# Fitting a nanobody to UPF0225 protein GA0070604_3322

This site on UPF0225 protein GA0070604_3322, from Actinomycetes, mixes aromatic side chains with acidic groups and exposed loop backbone. A binder has to cover the greasy surface while leaving the polar groups beside it with partners or access to water. All structures and outcomes here are computed, and real binding may differ.

Target sequence: MARRGAGRGAAEGASGACPCGTGRPYPDCCGPIHRGVSTAATAEALMRSRFSAFAVGDVDHLLRSWHSSTRPATLRLDPGLRWLRLEVLGSDRGGLFDTAGTVRFRAHYREAGRPGTLEEHSRFVREDGHWTYLDAVPDRP

Starting nanobody: QVQLQESGGGLVQPGGSLRLSCAASGSISRFLSLGWYRQPPGKQREWVATIDRFGVLNYADSVKGRFAISRDNAKNTVYLQMNDLKPEDTAVYYCNAKKGTTESWGQGTQVTVSS

The predicted pose of the binder on its target:
């Protein structure tokens, strides 16, 4: 059994905080979700868990949490892209009793030694009782 | 709409390598996907590889393990490293960028794999 996150956890920064931005340590935040011990109860929690999965390289969690209609055929992560932290900017619906919701976020990364950001307004829907990432809300000028 | 220009094509022997570049006239950081397509002689254009805004990489089965897509947002450039080239890889290669309903294509660069 591979230790999910163990190598990355040992290399994480001095704060020990989960990359998802809650301020809690990874083992107390997104770790249980990645290990399958708990599930994300809301769209925002799923978004945070998916960001942390990108940051620690947990491809299995990303595949499990992707809506079947939009899941990529191959899931390889670009080794030149390092995800650092997430800021959740807002959300609409996506609560305990909702079946759909959206989350707006700003994700911070480093690429080729330089900092950058990605902002997205993402759609989430329940599939078989679990929150999944669907896709981006289309930009409408 | 962003303008895309491919470069790096040419003639290479089977088993050889080429690296294609796609330069964009503007920022590529917010595109939903960036990718490479190819059109073999007498055939329809077919998908080769994509990289999305999250850094998720996808490849056609025919090139998996031999081709590698990458990007550099600061340079507005997308790359395709092609290794272990085969005659079947002969095609015009096109760079593609998608954002919402907008889709941009380059003019293409010829890759010929021939002994």
């Amino acid at each position: 059994m591979a230790r999910r996150g163990a190598g990355r956890g040992a290399a994480e920064g001095a704060s020990g905080a989960c990359p998802c931005g809650t301020g809690r340590p990874y083992p107390d935040c997104c770790g249980p979700i990645h290990r399958g011990v708990s599930t994300a109860a809301t769209a925002e929690a799923l978004m945070r868990s998916r960001f942390s999965a990108f940051a620690v390289g947990d491809v299995d969690h990303l595949l499990r949490s992707w809506h079947s209609s939009t899941r990529p055929a191959t899931l390889r992560l670009d080794p030149g892209l390092r995800w650092l932290r997430l800021e959740v900017l807002g959300s609409d619906r996506g609560g305990l009793f909702d079946t759909a919701g959206t989350v707006r976020f700003r994700a911070h990364y480093r690429e080729a030694g330089r900092p950058g950001t990605l902002e997205e307004h993402s759609r989430f829907v329940r599939e078989d009782g679990h929150w999944t990432y669907l896709d981006a809300v289309p930009d409408r000028p | 709409q962003v303008q895309l220009q491919e470069s790096g094509g040419g003639l290479v022997q089977p088993g050889g390598s080429l690296r294609l570049s796609c330069a964009a006239s503007g920022s590529i950081s917010r595109f939903l996907s960036l990718g490479w397509y190819r059109q073999p002689p007498g055939k329809q254009r077919e998908w080769v590889a994509t990289i999305d805004r999250f850094g998720v990489l996808n490849y056609a089965d025919s090139v998996k393990g031999r081709f590698a897509i990458s990007r550099d947002n600061a340079k507005n450039t997308v790359y395709l490293q092609m290794n272990d080239l085969k005659p079947e890889d002969t095609a015009v290669y096109y760079c593609n960028a998608k954002k919402g309903t907008t889709e941009s294509w380059g003019q293409g660069t010829q890759v010929t794999v021939s002994s």

Numbering runs sequentially along each chain, without an antibody scheme. Initially, the binder's CDR2 lies along target residues 74 to 78 and reaches target F54, L118 and E120, while its framework meets target Y109, E111 and R114. Each candidate is made from, and compared with, the best design so far, called the baseline.

## R to Q at position 53 and N to Y at position 58

These CDR2 substitutions weaken the modelled interaction. Binder Q53 trades arginine's salt bridge with target E120 for a hydrogen bond and loses the bond to target Y133. Binder Y58 rests against target P72, giving up a hydrogen bond to target T74. Either polar loss could be responsible, and the starting design remains the baseline.

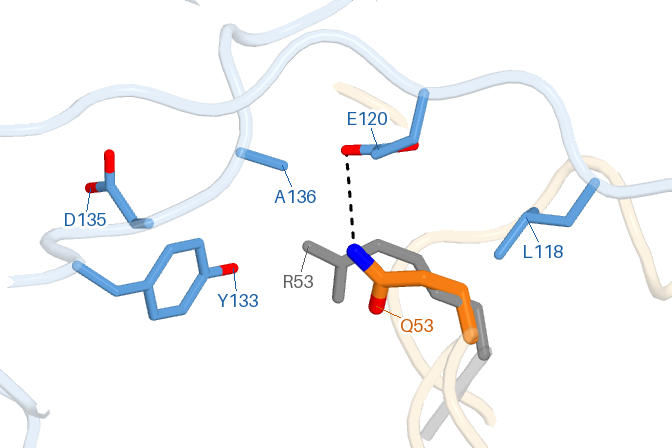
R to Q at position 53 near target L118, E120 and Y133, with the old side chain gray, the new one orange and target residues blue. These views use one predicted model apiece and draw its polar contacts as dashes; the discussion ignores those that don't recur across predictions.

## I to Y at position 51 and G to R at position 55

With this CDR2 pair, the modelled interaction gets much weaker. In the baseline, binder I51 leans on target D78 and binder G55 bonds to it backbone to backbone. The candidate has no reliable placement, so crowding by the larger side chains is only a guess. Neither is kept.

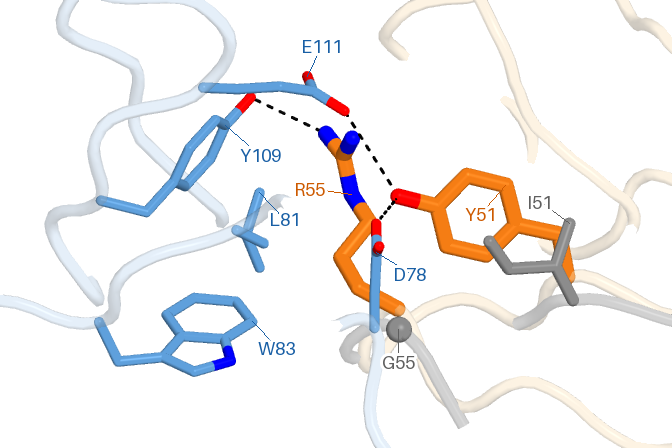
I to Y at position 51 and G to R at position 55, with target D78, L81 and W83.

## R to Y at position 53 and G to K at position 55

The modelled interaction weakens sharply, and no dependable complex emerges. Tyrosine cannot reproduce the salt bridge with target E120, and lysine adds bulk where the binder's backbone meets target D78. Their effects cannot be separated, and both are dropped.

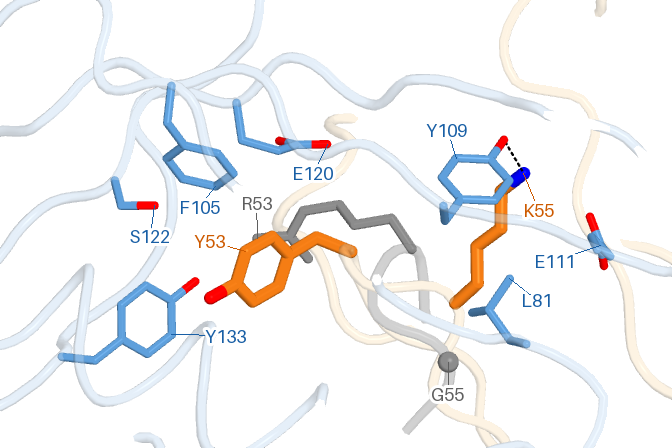
R to Y at position 53 and G to K at position 55, with target L81, E120 and Y133.

## G to L at position 55 and L to N at position 57

This candidate has a far weaker modelled interaction and an uncertain position on the target. Both original residues make backbone hydrogen bonds, to target D78 and R76 respectively, and binder L57 also covers target R76, L77 and D78. Disturbing this short pairing is a plausible cause. The baseline stands.

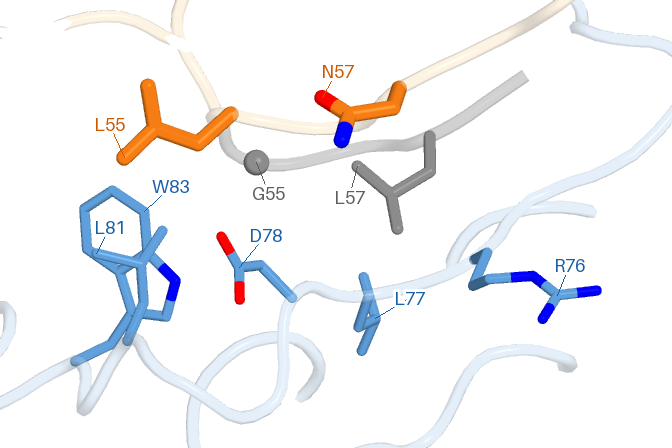
G to L at position 55 and L to N at position 57, beside target R76, L77 and D78.

## L to K at position 57

On its own, this substitution makes the modelled interaction much weaker, with no trustworthy binding geometry. Lysine replaces the branched hydrocarbon covering target R76, L77 and D78 with a flexible, charged chain. Although it could pair with that aspartate, the result suggests nonpolar cover matters more here. Leucine stays.

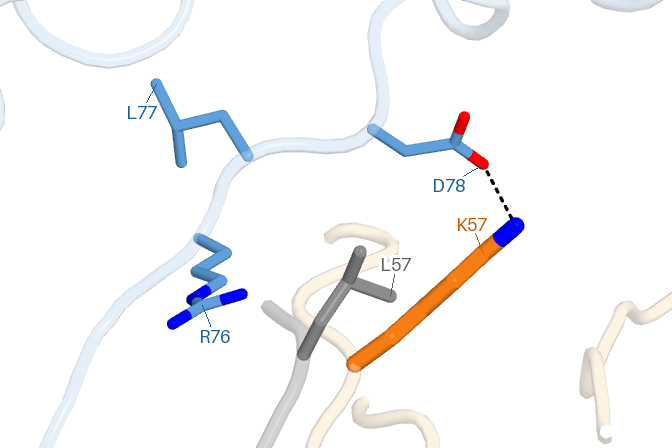
L to K at position 57, beside target R76, L77 and D78.

## L to N at position 34 and K to N at position 99

The modelled interaction gets stronger. Binder position 34, in CDR1, has no consistent target contact before or after. In CDR3, binder K99 grazes target D139, and N99 grazes target P138 too.

The clearer changes are in CDR2. Binder F54 leaves target E120 and Y133 for the aromatic target W83 and F105, while binder R53 exchanges its bond to target Y133 for one to the target E119 backbone. Better seating of this loop may explain the gain, though neither substitution can be credited alone. Both enter the baseline.

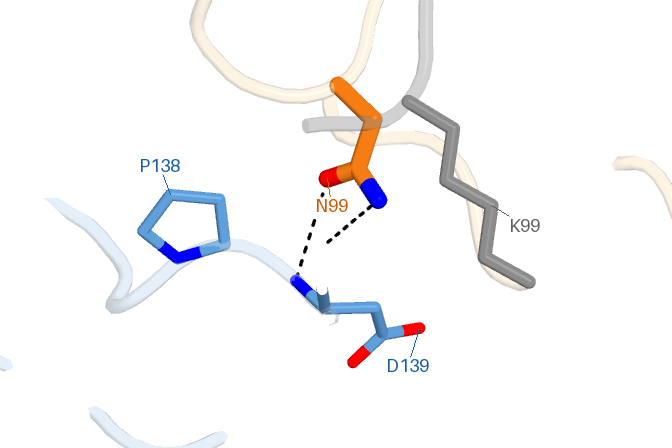
K to N at position 99, near target P138 and D139.

## F to M at position 54 and Y to Q at position 59

Together these CDR2 substitutions strengthen the modelled interaction. Binder M54 keeps phenylalanine's contacts with target F54, W83 and F105, and reaches target F51 in place of L118. Its flexible, nonpolar chain may fit among these rings more easily. Binder Q59 hydrogen-bonds to target R76, which tyrosine only brushed, and binder A74 gains a backbone bond to target E111. Either substitution could drive the gain, and both carry forward.

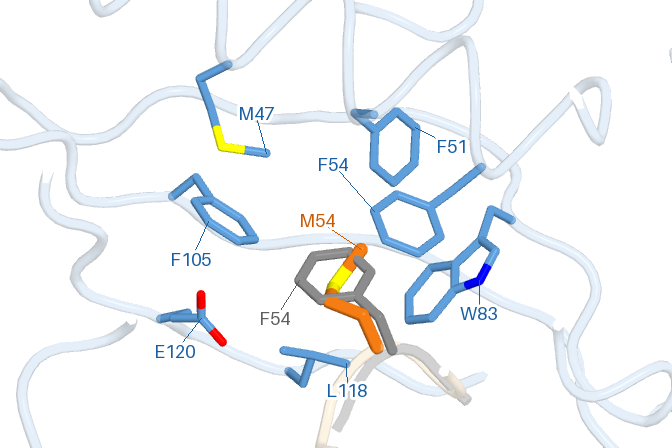
F to M at position 54, among target F51, F54, W83 and F105.

## V to Y at position 56 and L to I at position 57

Here the modelled interaction becomes much weaker. Binder Y56 touches the same target residues as valine, F54, W66 and L75, despite its bulk. Binder I57 keeps the backbone bond to target R76 but loses target L77, and binder D52 now sits near the like-charged target E120. A poorer fit of the loop seems likely, and the pair is discarded.

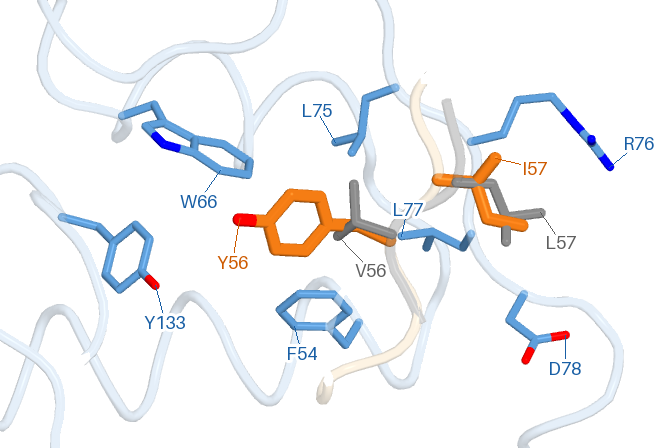
V to Y at position 56 and L to I at position 57, with target W66, L75, R76 and L77.

## R to W at position 53 and L to D at position 57

The modelled interaction is far weaker, and the nanobody docks differently. Binder W53 reaches target F54 and W83 and hydrogen-bonds to target E120, but forfeits arginine's salt bridges to target E120 and D139. Binder D57 loses leucine's hold on the target loop, perhaps repelled by target D78. Neither advances.

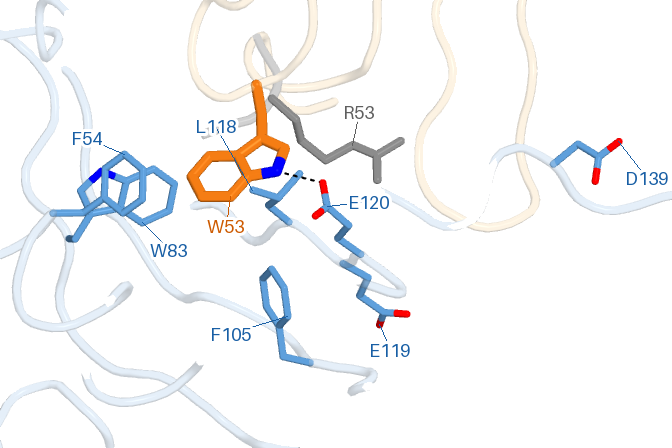
R to W at position 53, with target F54, W83, E120 and D139.

## G to H at position 55 and N to W at position 99

This pair greatly weakens the modelled interaction. Binder H55 retains the backbone bond to target D78 and adds contacts with target D78 and L81, but binder I51 loses target D78 and binder M54 loses target F51. Binder W99 makes no lasting contact, whereas the baseline's N99 lies against target P138 and bonds to the target D139 backbone. These losses apparently outweigh the additions, so the baseline holds.

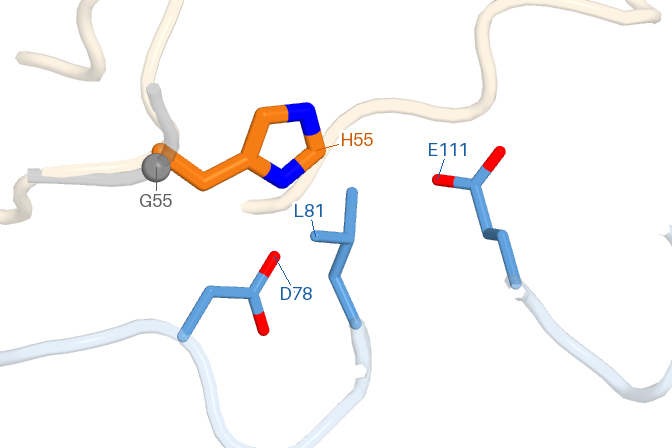
G to H at position 55, near target D78 and L81.

## M to Y at position 54 and N to L at position 58

A much weaker modelled interaction results. Binder Y54 hydrogen-bonds to target E120 and, through backbone, to target W83, but no longer nestles against target F51 and W83. Binder L58 settles against target P72 and L75, where asparagine only skimmed target P72 and T74. Lost aromatic contact may be the cost, though the pair leaves this open. Both are set aside.

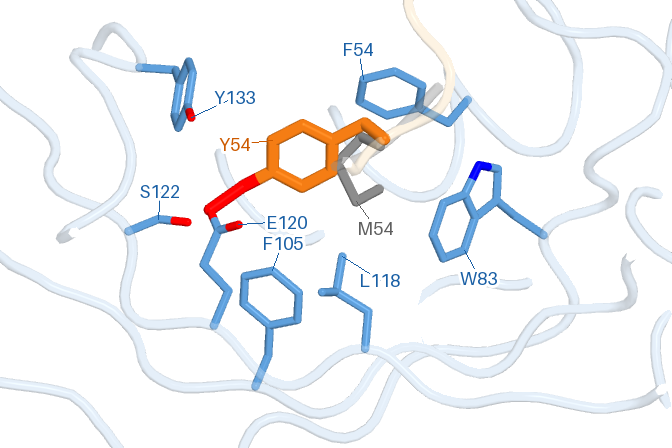
M to Y at position 54, with target F54, W83, F105 and E120.

## V to W at position 56 and L to H at position 57

The modelled interaction gets far weaker. Binder W56 extends valine's contacts to target P72, while binder H57 holds target R76 but releases L77 and D78. Binder M54 also loses target F51, and binder D52 approaches the acidic target E120. The larger rings may displace CDR2, and neither is retained.

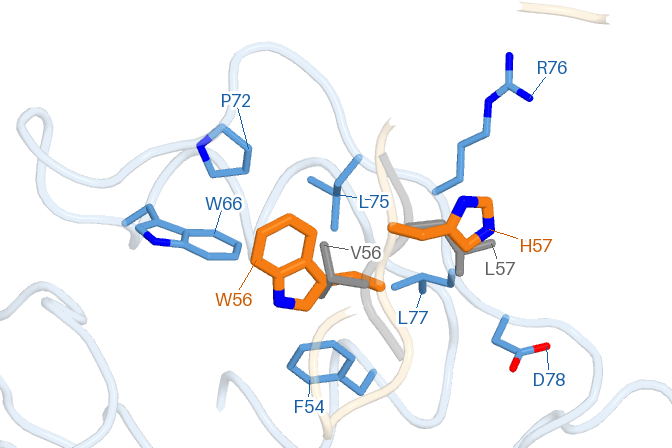
V to W at position 56 and L to H at position 57, with target W66, P72, R76 and L77.

## L to G at position 32 and L to D at position 57

These substitutions leave the modelled interaction much weaker and the complex unresolved. Glycine removes the CDR1 side chain that touches target P138. Aspartate puts a negative charge where leucine covered target D78, a plausible source of repulsion. The baseline keeps both leucines.

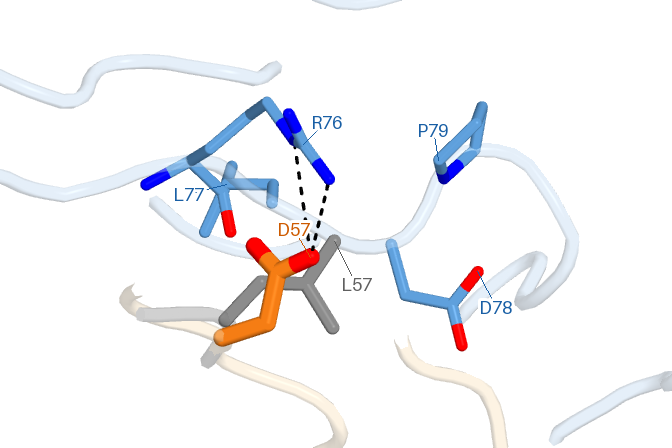
L to D at position 57, beside target R76, L77 and D78.

## R to E at position 53 and G to N at position 55

The modelled interaction falls off steeply, with no credible placement. Glutamate reverses the charge that pairs with target E120 and D139, while asparagine adds a side chain at the backbone contact with target D78. Either could be disruptive, and both are dropped.

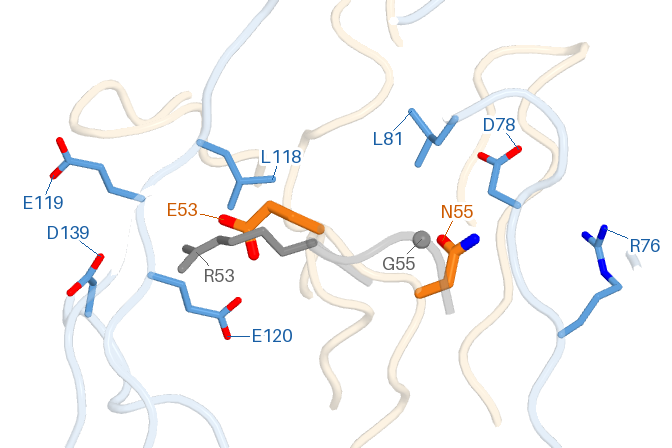
R to E at position 53 and G to N at position 55, with target D78, E120 and D139.

## R to H at position 30 and G to V at position 55

This candidate's modelled interaction is much weaker. Binder position 30, in CDR1, only brushes target D139 with either residue. Binder V55 touches target D78 and L81 but loses glycine's backbone bond. Binder I51 parts from target D78, and binder N73 loses contacts with target Y109 and E111. The contacts point toward valine without isolating it, and the baseline is unchanged.

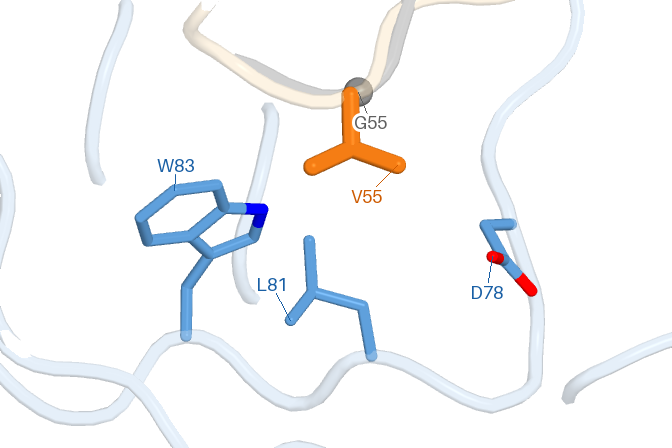
G to V at position 55, with target D78, L81 and W83.

## M to Y at position 54

Tyrosine alone weakens the modelled interaction greatly. It gives up side-chain packing against target F51, W83 and F105 and hydrogen-bonds to target E120 and Y133. Since phenylalanine was tolerated in earlier baselines, the hydroxyl may be the trouble, drawing the ring toward polar partners. Methionine stays.

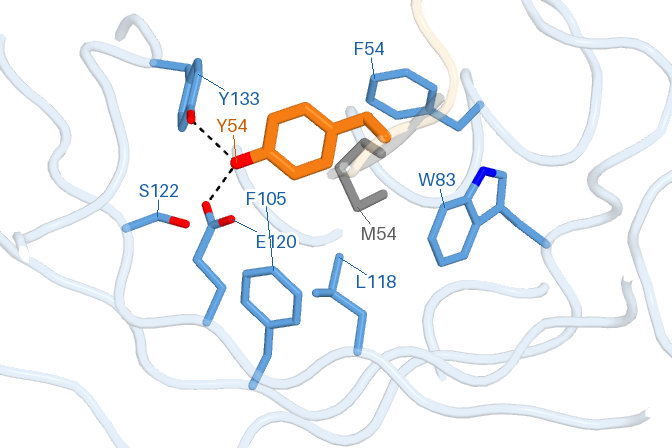
M to Y at position 54, with target W83, F105, E120 and Y133.

## M to G at position 54

The modelled interaction again gets much weaker. Glycine only skims target F54, L81 and W83, probably leaving unfilled the aromatic hollow that methionine occupied. Binder N99 also loses its hold on target D139. The substitution is not kept.

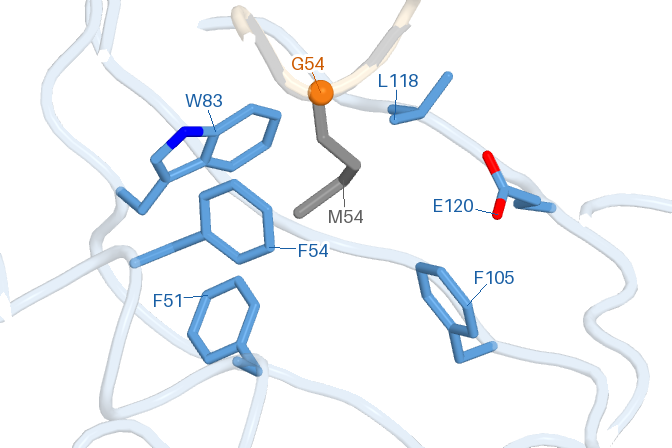
M to G at position 54, among target F51, F54, W83 and F105.

## N to V at position 58

With this substitution, the modelled interaction gets stronger. Binder V58 sits against target P72, which asparagine scarcely reached, and binder N73 gains a hydrogen bond to target E111, although binder N99 loses some contact with target D139. A compact nonpolar group plausibly suits the proline ring. Tyrosine and leucine also reached it, but their accompanying substitutions obscure their effects. Valine joins the baseline.

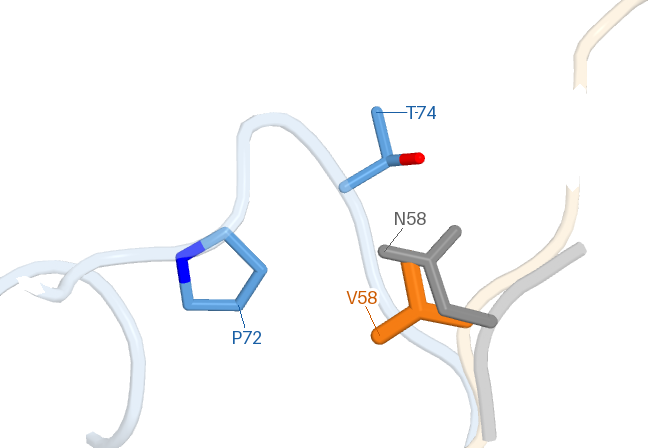
N to V at position 58, near target P72 and T74.

## The final design and what the target wants

The last candidate is the best overall, with a confidently predicted interface and a far stronger modelled interaction than the starting design. It carries N34, M54, V58, Q59 and N99.

Final nanobody: QVQLQESGGGLVQPGGSLRLSCAASGSISRFLSNGWYRQPPGKQREWVATIDRMGVLVQADSVKGRFAISRDNAKNTVYLQMNDLKPEDTAVYYCNAKNGTTESWGQGTQVTVSS

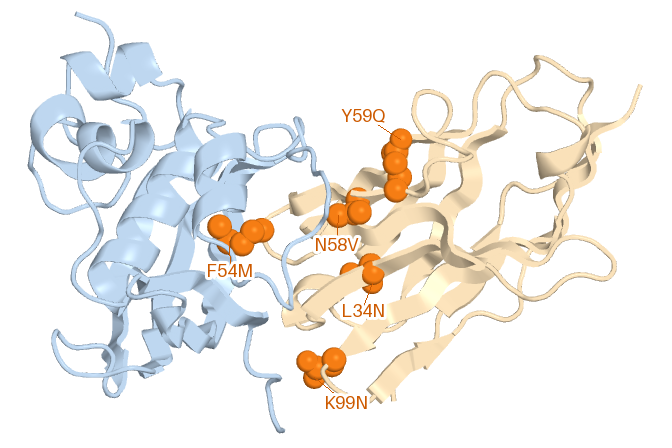
The whole final complex, with the target pale blue, the binder pale orange and side chains that differ from the start as orange spheres.

The predictions favor an interface carried by CDR2. Binder position 54 needs a substantial nonpolar side chain among target F51, F54, W83 and F105. Methionine serves well, while tyrosine and glycine each weaken the modelled interaction greatly. Binder G55 and L57 pair with the target backbone at D78 and R76, with leucine also covering target L77. Valine suits binder position 58, against target P72.

The predictions also favor keeping binder R53 near the target's acidic residues, V56 against target F54, W66 and L75, and I51 against target D78. These preferences, like that for G55, are less certain because they come only from paired substitutions. At the edges, binder N99 bonds to the target D139 backbone, and framework residues 72 to 74 meet target E111 and R114.

Avoid charge at binder position 57, and be wary of any side chain at 55, large rings at 56 or loss of the positive charge at 53. In these models, extra contacts do not pay when they come at the expense of the backbone pairing or the filled aromatic hollow.